The target is a quercetin dioxygenase-like cupin family protein from Alphaproteobacteria.

Target sequence: MTERRRVDPIAAAAGLAEMEFRELASFNEGGVGVFWSEAGGPSPWEMHPACEEMLQVLEGEIEVEILPEDGGPGEKTVVSEGEFIVIPRRCWHRQRLLKRTKELYLTPGSSEHSMEEDPRG

Starting minibinder sequence: MSSPELLIQLKRWARRFAMKYRISTEEEIQKLIDVLAKEAEKYQDEDGKVNPIVVDENGNESLQRLSIDEIKEHLREEILRSIEERRRQ

In silico complex, binder last:
């Protein structure tokens, strides 16, 4: 149960073990949360048909690959400590943690996933 | 990822998605299992088995020989555990 509207995500992440996740708030049909992990990836592909997603790097660094909806080459973007990226709806994407990373995420209420090399088909 | 690390990694992805994306319905659970299990199929031998490390409740590791259906059972357990953890927050 979320009891507050103001949250310090750094403090909320304190004491989490690797791959422990803490939901900080509900937001629209999804939520705001935080986790951390060692370097690794890439993750499986993800896509959110109805909503954007935001990822903020609280500590560390990630690489996000976004595939354009209409085909064409993917775009890889490095998101450094303190920065965030907004991922468009309907775009397949995946991330790689370039080093130990704490990440705050604002995710939609639905998602699709794929293990395919090119999930667009 | 190597065959021994397969199940550990799949469970990490299952946990990530169940926690981040609020997976809760049986349809959502089964869909995630099926997507992740496709990766396990790449490691099958000619008998349809994979040989991943399995970590038990006490943290003990053992190399096991599992079917894809058994992999799916492990993923379901992890997803359900993640859902329960999320609900207790």
């Amino acid at each position: 149960m979320t009891e507050r509207r103001r949250v310090d995500p750094i403090a909320a992440a304190a004491g989490l073990a690797e791959m422990e996740f803490r939901e900080l708030a509900s937001f629209n049909e999804g939520g705001v949360g935080v986790f951390w992990s060692e370097a690794g990836g890439p993750s499986p592909w993800e896509m959110h048909p109805a909503c954007e997603e935001m990822l903020q790097v609280l500590e560390g660094e990630i690489e996000v690959e976004i595939l354009p909806e209409d085909g064409g080459p993917g775009e890889k973007t490095v998101v450094s400590e303190g920065e965030f990226i907004v991922i468009p709806r309907r775009c397949w994407h995946r991330q790689r943690l370039l080093k130990r990373t704490k990440e705050l995420y604002l995710t939609p209420g639905s998602s699709e996933h794929s293990m395919e090399e090119d999930p667009r088909g | 990822m190597s065959s021994p690390e397969l199940l550990i990694q799949l469970k990490r992805w299952a946990r990530r998605f169940a926690m981040k994306y609020r997976i809760s319905t049986e349809e959502e659970i089964q869909k995630l299992i099926d997507v992740l299990a496709k990766e396990a199929e790449k490691y099958q031998d000619e008998d349809g088995k994979v040989n991943p490390i399995v970590v038990d409740e006490n943290g003990n590791e053992s190399l096991q020989r599992l079917s894809i259906d058994e992999i799916k059972e492990h993923l379901r357990e992890e997803i359900l555990r993640s859902i329960e953890e999320r609900r207790r927050q």

All structures and effects here are computed rather than measured, with each outcome drawn from a comparison of predicted interfaces.

## Variant 1: R22H+Q89M

The starting design is the first template. Its loop residue R22 forms a salt bridge with target E23, hydrogen-bonds to S26 and rests against G30, while its terminal Q89 hydrogen-bonds to the backbone of target F21 and E23. R22H+Q89M leaves the predicted hold on the target looser.

H22 keeps only a hydrogen bond to target E23, and M89 lies against the target's R22. Both positions lose polar contacts, so either could be responsible.

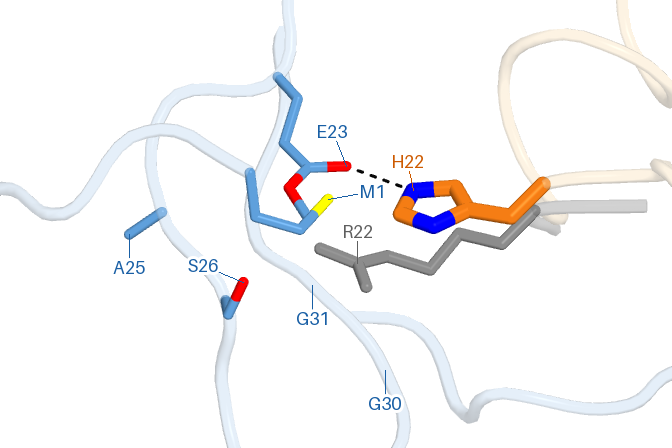
R22H, with the old side chain in gray, the new in orange, and target residues including E23, S26 and G30 in blue. Each close-up shows one of several predicted models, with close polar atoms joined by dashes; the text goes by what most predictions agree on, which may be fewer bonds.

## Variant 2: N58D

Binder N58 sits in a loop with no lasting target contact. The N58D variant ties with the template on predicted affinity and is set aside. The aspartate also finds no partner, which probably explains why the added charge matters little.

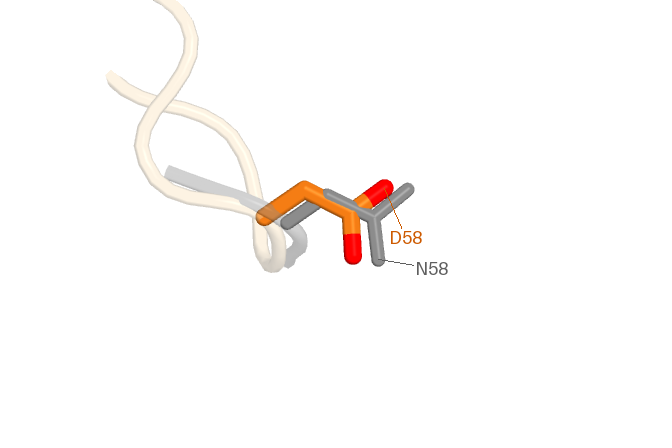
N58D, with no target residue near enough to show.

## Variant 3: R12N

R12, on the binder's first helix, forms a salt bridge with target E18, touches M19 and hydrogen-bonds to S37. Predicted affinity for R12N shows a decline from the template.

N12 retains only the contact with target M19. Asparagine is uncharged and probably too short to reach the arginine's polar partners.

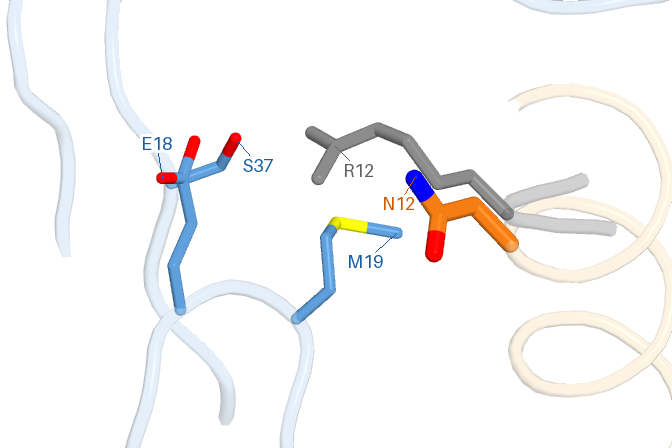
R12N beside target E18, M19 and S37.

## Variant 4: R12Q+V35A

Binder R12, the partner of target E18, M19 and S37, is replaced along with V35, which sits on the second helix against target H113 and S114. For binding, R12Q+V35A is predicted to be detrimental.

Q12 has no stable target contact, and A35 touches only H113. Losing the arginine is a plausible cause, as with R12N, but this pair alone cannot separate the two effects.

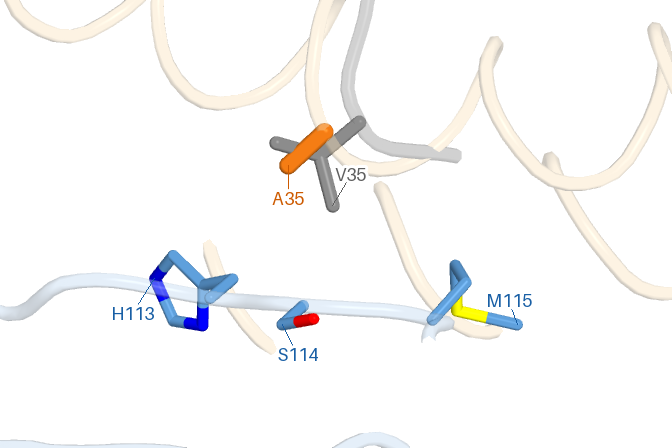
V35A, from the paired replacement, beside target H113, S114 and M115.

## Variant 5: V35A

Here only binder V35, which rests on target H113 and S114, is replaced. V35A tightens the predicted hold on the target, and this variant becomes the template.

A35 keeps target H113 but not S114. Binder R15 gains contact with target F21, while binder R16 loses its salt bridge to target E46. The smaller side chain may let the helices settle more comfortably, although the contacts offer no clear explanation. The result also points to R12Q as the harmful half of the previous pair.

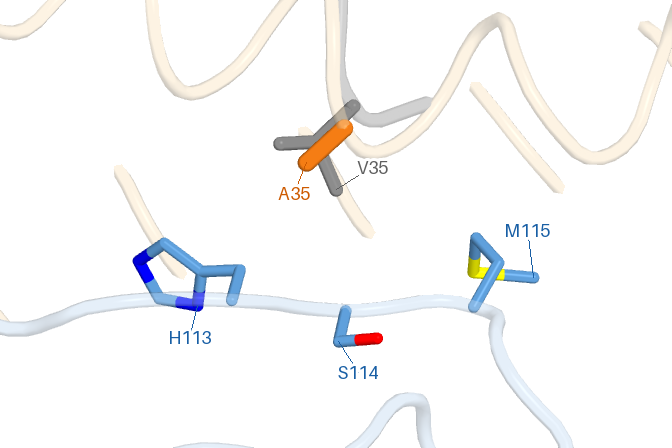
V35A beside target H113, S114 and M115.

## Variant 6: R15K

R15, on the first helix, hydrogen-bonds to the backbone of target M19 and lies against F21. The R15K variant matches the template in predicted affinity and is not kept. Lysine reproduces both contacts, suggesting that either long, positive side chain can serve.

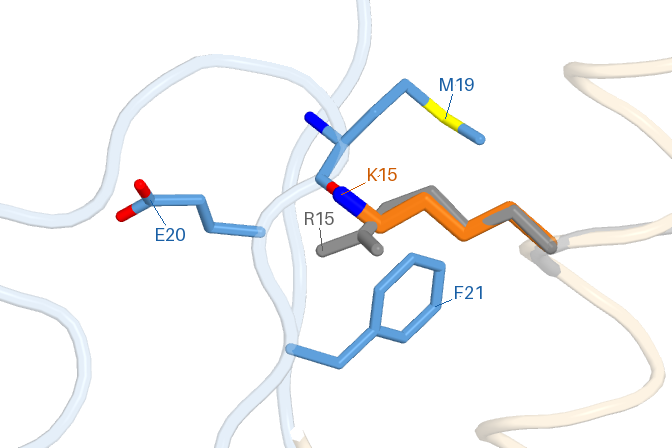
R15K beside target M19, E20 and F21.

## Variant 7: M19R+E39L

Binder M19, on the first helix, touches target F21, and binder E39, on the second, touches target M115. Computed affinity for M19R+E39L shows a large decline from the template.

Both new residues keep those partners, and R19 adds a hydrogen bond to the F21 backbone. However, binder R15 loses both its contacts, and binder R12 loses its bond to target S37. Another arginine on this positively charged stretch of helix may disturb its neighbours, though E39L could also contribute.

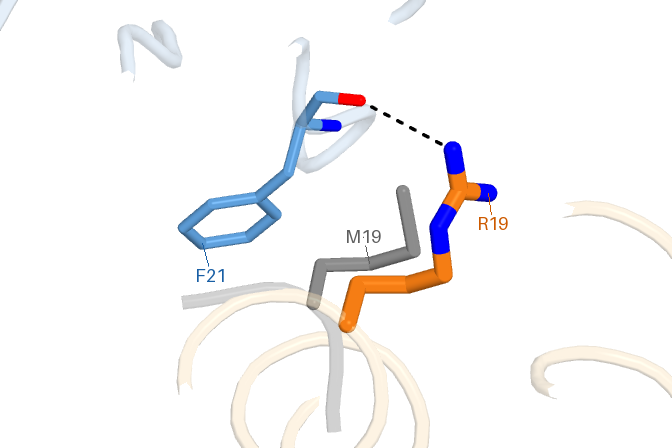
M19R beside target F21.

## Variant 8: R16M+Y21K

On the first helix, R16 touches target F21. Binder Y21 hydrogen-bonds to target E46 and E53 and nestles among H48, T107, S111 and H113. R16M+Y21K is beneficial for predicted binding, and both replacements enter the template.

M16 keeps the F21 contact, while K21 forms salt bridges with E46 and E53 and still touches H48 and T107. Binder K20 gains target F35 but loses its bridge to E53. Lysine plausibly suits the acidic pair, and methionine may supply nonpolar contact without an unpaired charge. Neither effect is isolated.

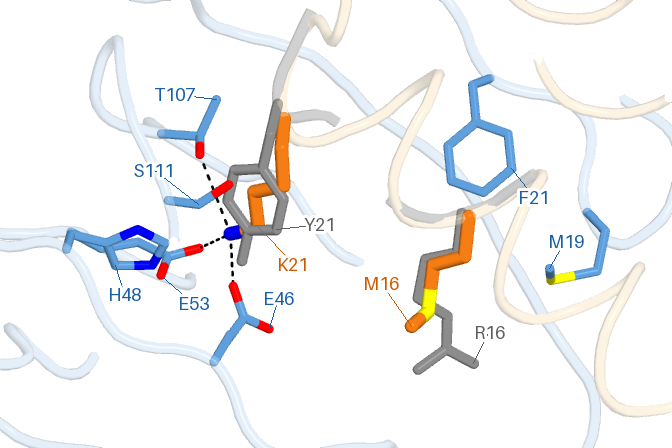
R16M+Y21K among target residues including F21, E46, H48 and E53.

## Variant 9: E61P

E61, in the binder's second strand, makes no persistent contact with the target. E61P leaves the modelled hold as it was, and the template stands. Proline restricts the backbone, but it likewise contacts nothing on the target and appears to be tolerated here.

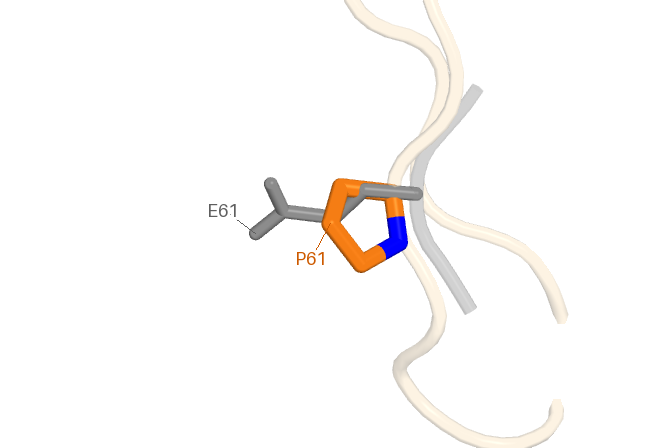
E61P, with no target residue within drawing range.

## Variant 10: L32H

L32, on the second helix, rests against target H113. The L32H variant loses heavily to the template on predicted affinity.

H32 still touches H113 and adds a hydrogen bond to it, yet binder A35, F17 and K21 lose contact with target H113, E46 and H48, respectively. A polar ring probably fits this spot less well than leucine and unsettles the surrounding interface, at a cost the new bond cannot repay.

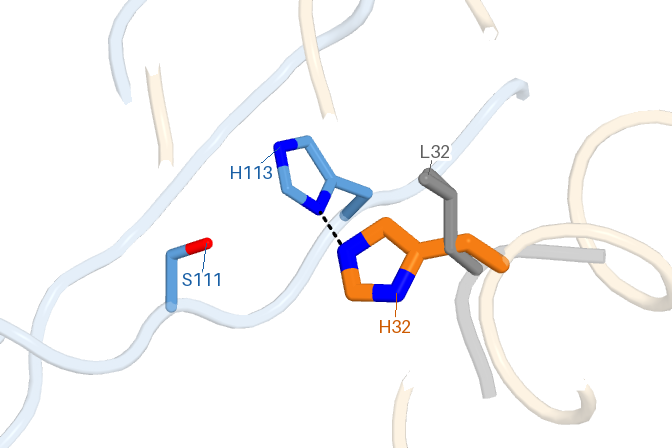
L32H beside target S111 and H113.

## Variant 11: M16R+E78A

Binder M16 touches target F21, while E78, on the third helix, has no regular target partner. Predicted affinity for M16R+E78A falls below the template's.

R16 touches target F21 and Q95, A78 stays out of contact, and binder K20 loses target F35. Position 16 is the more obvious suspect because it lies in the interface, but an indirect effect of E78A cannot be excluded.

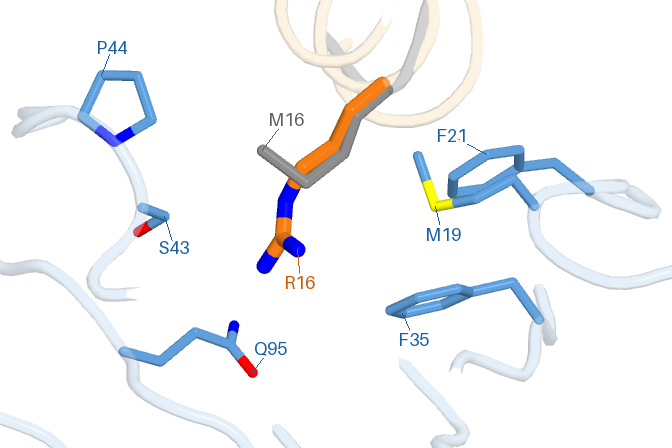
M16R among target residues including F21, F35 and Q95.

## Variant 12: M19I

Binder M19 lies against the ring of target F21. For binding, M19I is expected to be detrimental.

I19 still reaches F21, but binder K20 loses target F35. Isoleucine branches close to the backbone and may fit less easily than flexible methionine, so hydrophobicity alone seems insufficient.

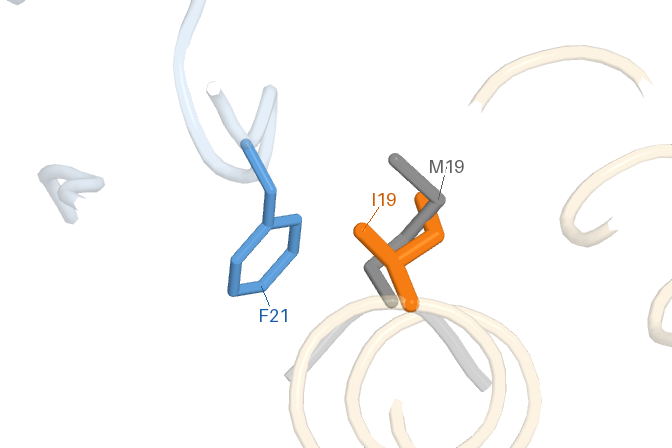
M19I beside target F21.

## Variant 13: M19N+K21S

Binder M19 touches target F21, and binder K21 bridges to target E46 and E53 while touching H48 and T107. M19N+K21S leaves the predicted hold unchanged and is not carried forward.

N19 keeps F21, and S21 hydrogen-bonds to target E46, S111 and H113. These bonds may substitute for the lysine's salt bridges, although the two replacements could also be offsetting each other.

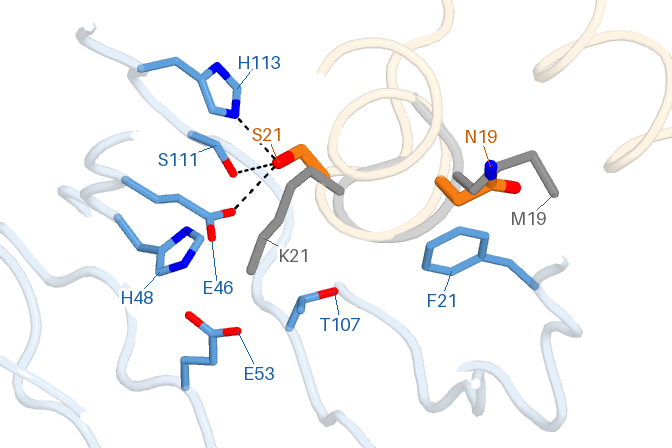
M19N+K21S among target residues including F21, E46, S111 and H113.

## Variant 14: K21N+Q30E

Binder K21, paired with target E46 and E53, is replaced together with Q30, a second-helix residue with no sustained target contact. The K21N+Q30E variant wins on predicted affinity and becomes the template.

N21 hydrogen-bonds to target E46 and H113 and touches S111. Binder K20 takes over the bridges to E46 and E53, giving up target F21, F35 and E103. This division of labour between a neutral polar residue and a lysine may explain the gain. E30 makes no contact, but its contribution is not tested separately.

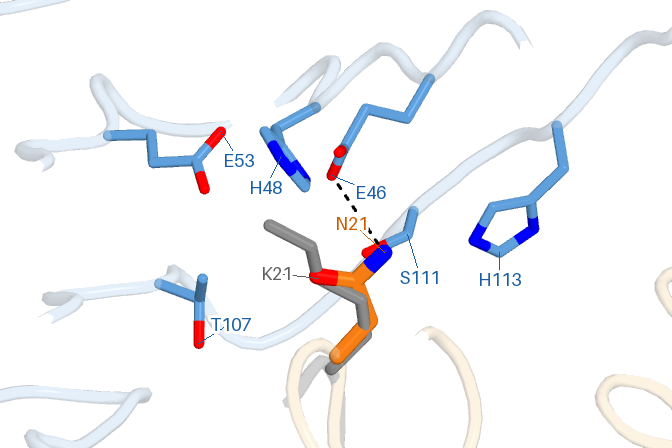
K21N among target residues including E46, E53, S111 and H113.

## Variant 15: R12H+L36W

Binder R12 engages target E18, M19 and S37, and L36, on the second helix, touches target M115. Modelled affinity for R12H+L36W declines from the template.

W36 spreads across target P44, H113 and M115, while H12 keeps only target M19 and binder A35 loses H113. As with the other replacements of R12, the missing polar contacts are a likely cause, though crowding by tryptophan is also possible.

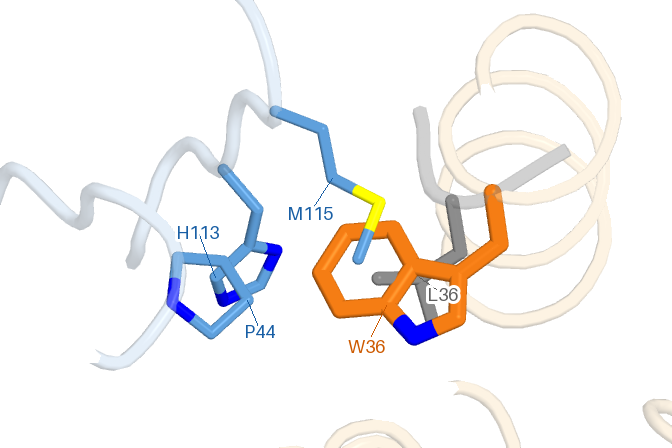
L36W beside target P44, H113 and M115.

## Variant 16: M16Y

Binder M16 contacts only target F21. M16Y is neutral for predicted binding, so methionine stays.

Y16 touches target M19, F21, F35 and S43 and hydrogen-bonds to Q95. Binder W13 gains target P42 and S43 but loses M115. There appears to be room for a ring, with the extra contacts perhaps offset by that rearrangement.

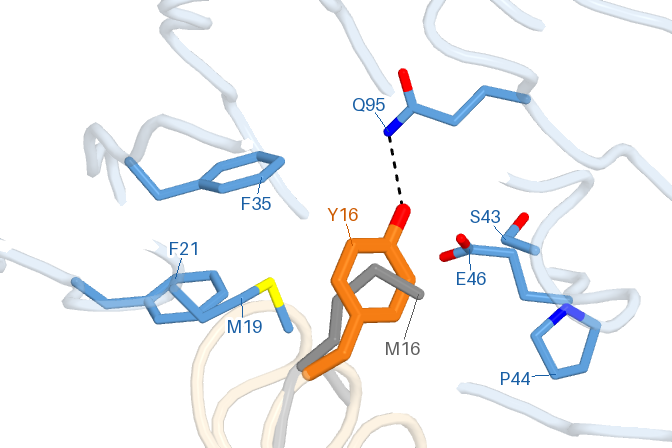
M16Y among target residues including M19, F21, F35, S43 and Q95.

## Variant 17: K20R+K31L

Binder K20 bridges to target E46 and E53, touches Y105 and T107, and bonds to T107 through its backbone. K31, on the second helix, bridges to target E112. K20R+K31L leaves the computed hold about the same, and the template is retained.

R20 keeps both bridges, adds one to target E103 and reaches F21 and F35, whereas L31 loses touch with the target. A gain at one position may cancel a loss at the other, or both may matter little.

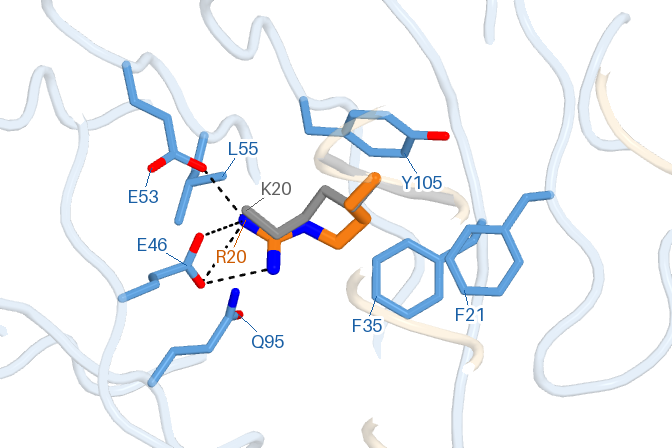
K20R among target residues including F21, F35, E46, E53 and Y105.

## Variant 18: M16R+E39D

Binder M16 rests on target F21, and binder E39 on target M115. The M16R+E39D variant ties with the template on predicted affinity and is not adopted.

Both contacts persist, and R16 adds a hydrogen bond to target Q95. Since the template and the accompanying replacement both differ from variant 11, any cost of arginine here may depend on context.

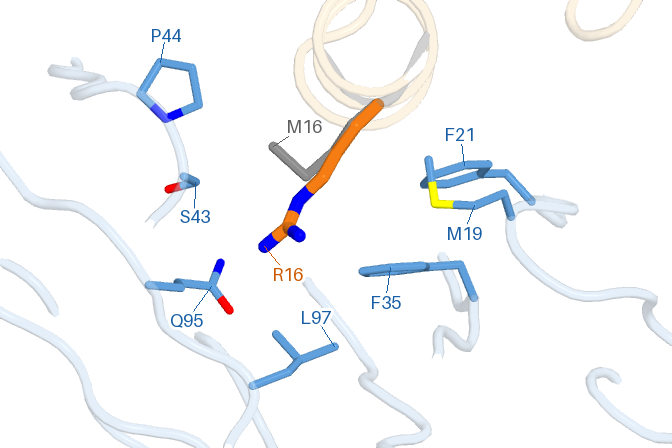
M16R among target residues including F21, S43, Q95 and L97.

## What the predictions favor

The best design overall is variant 14, which carries R16M+Y21N+Q30E+V35A relative to the start. It is predicted to bind far better than the starting design, and its interface is modelled with confidence.

Final sequence: MSSPELLIQLKRWARMFAMKNRISTEEEIEKLIDALAKEAEKYQDEDGKVNPIVVDENGNESLQRLSIDEIKEHLREEILRSIEERRRQ

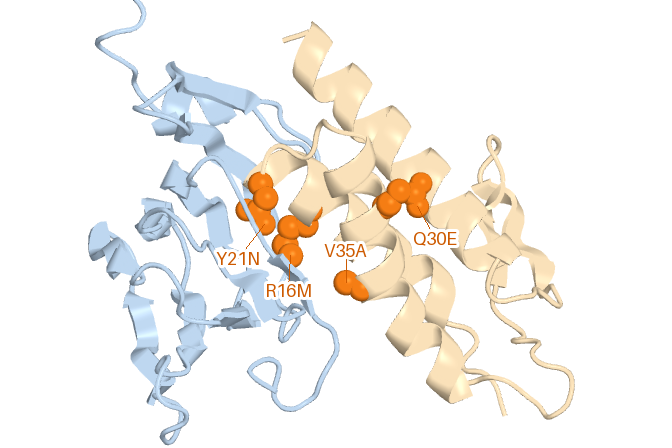
The final complex, with the target in pale blue, the binder in pale orange, and side chains that differ from the start as orange spheres.

The binder's first helix carries most of the interface. The predictions favor arginine at position 12, reaching target E18 and S37, and a positive side chain at 20, facing target E46 and E53. Beside it, the best design uses a compact polar residue at 21 to bond with target E46 and H113. Target F21 is covered by arginine or lysine at binder position 15, methionine at 19, and methionine or tyrosine at 16. Binder W13 and F17 supply aromatic contacts around target P44, though neither is varied.

On the second helix, the predictions favor leucine at 32 and a small alanine at 35, both against target H113. They also support keeping the binder's R22 and Q89, which make polar contacts around target E23.

The replacements to avoid are shorter side chains at 12, histidine at 32, isoleucine at 19, and the M19R+E39L pair. Changes at the noncontacting positions 58 and 61 bring no predicted benefit, and extra contacts are no guarantee of one, especially when neighbouring residues lose theirs.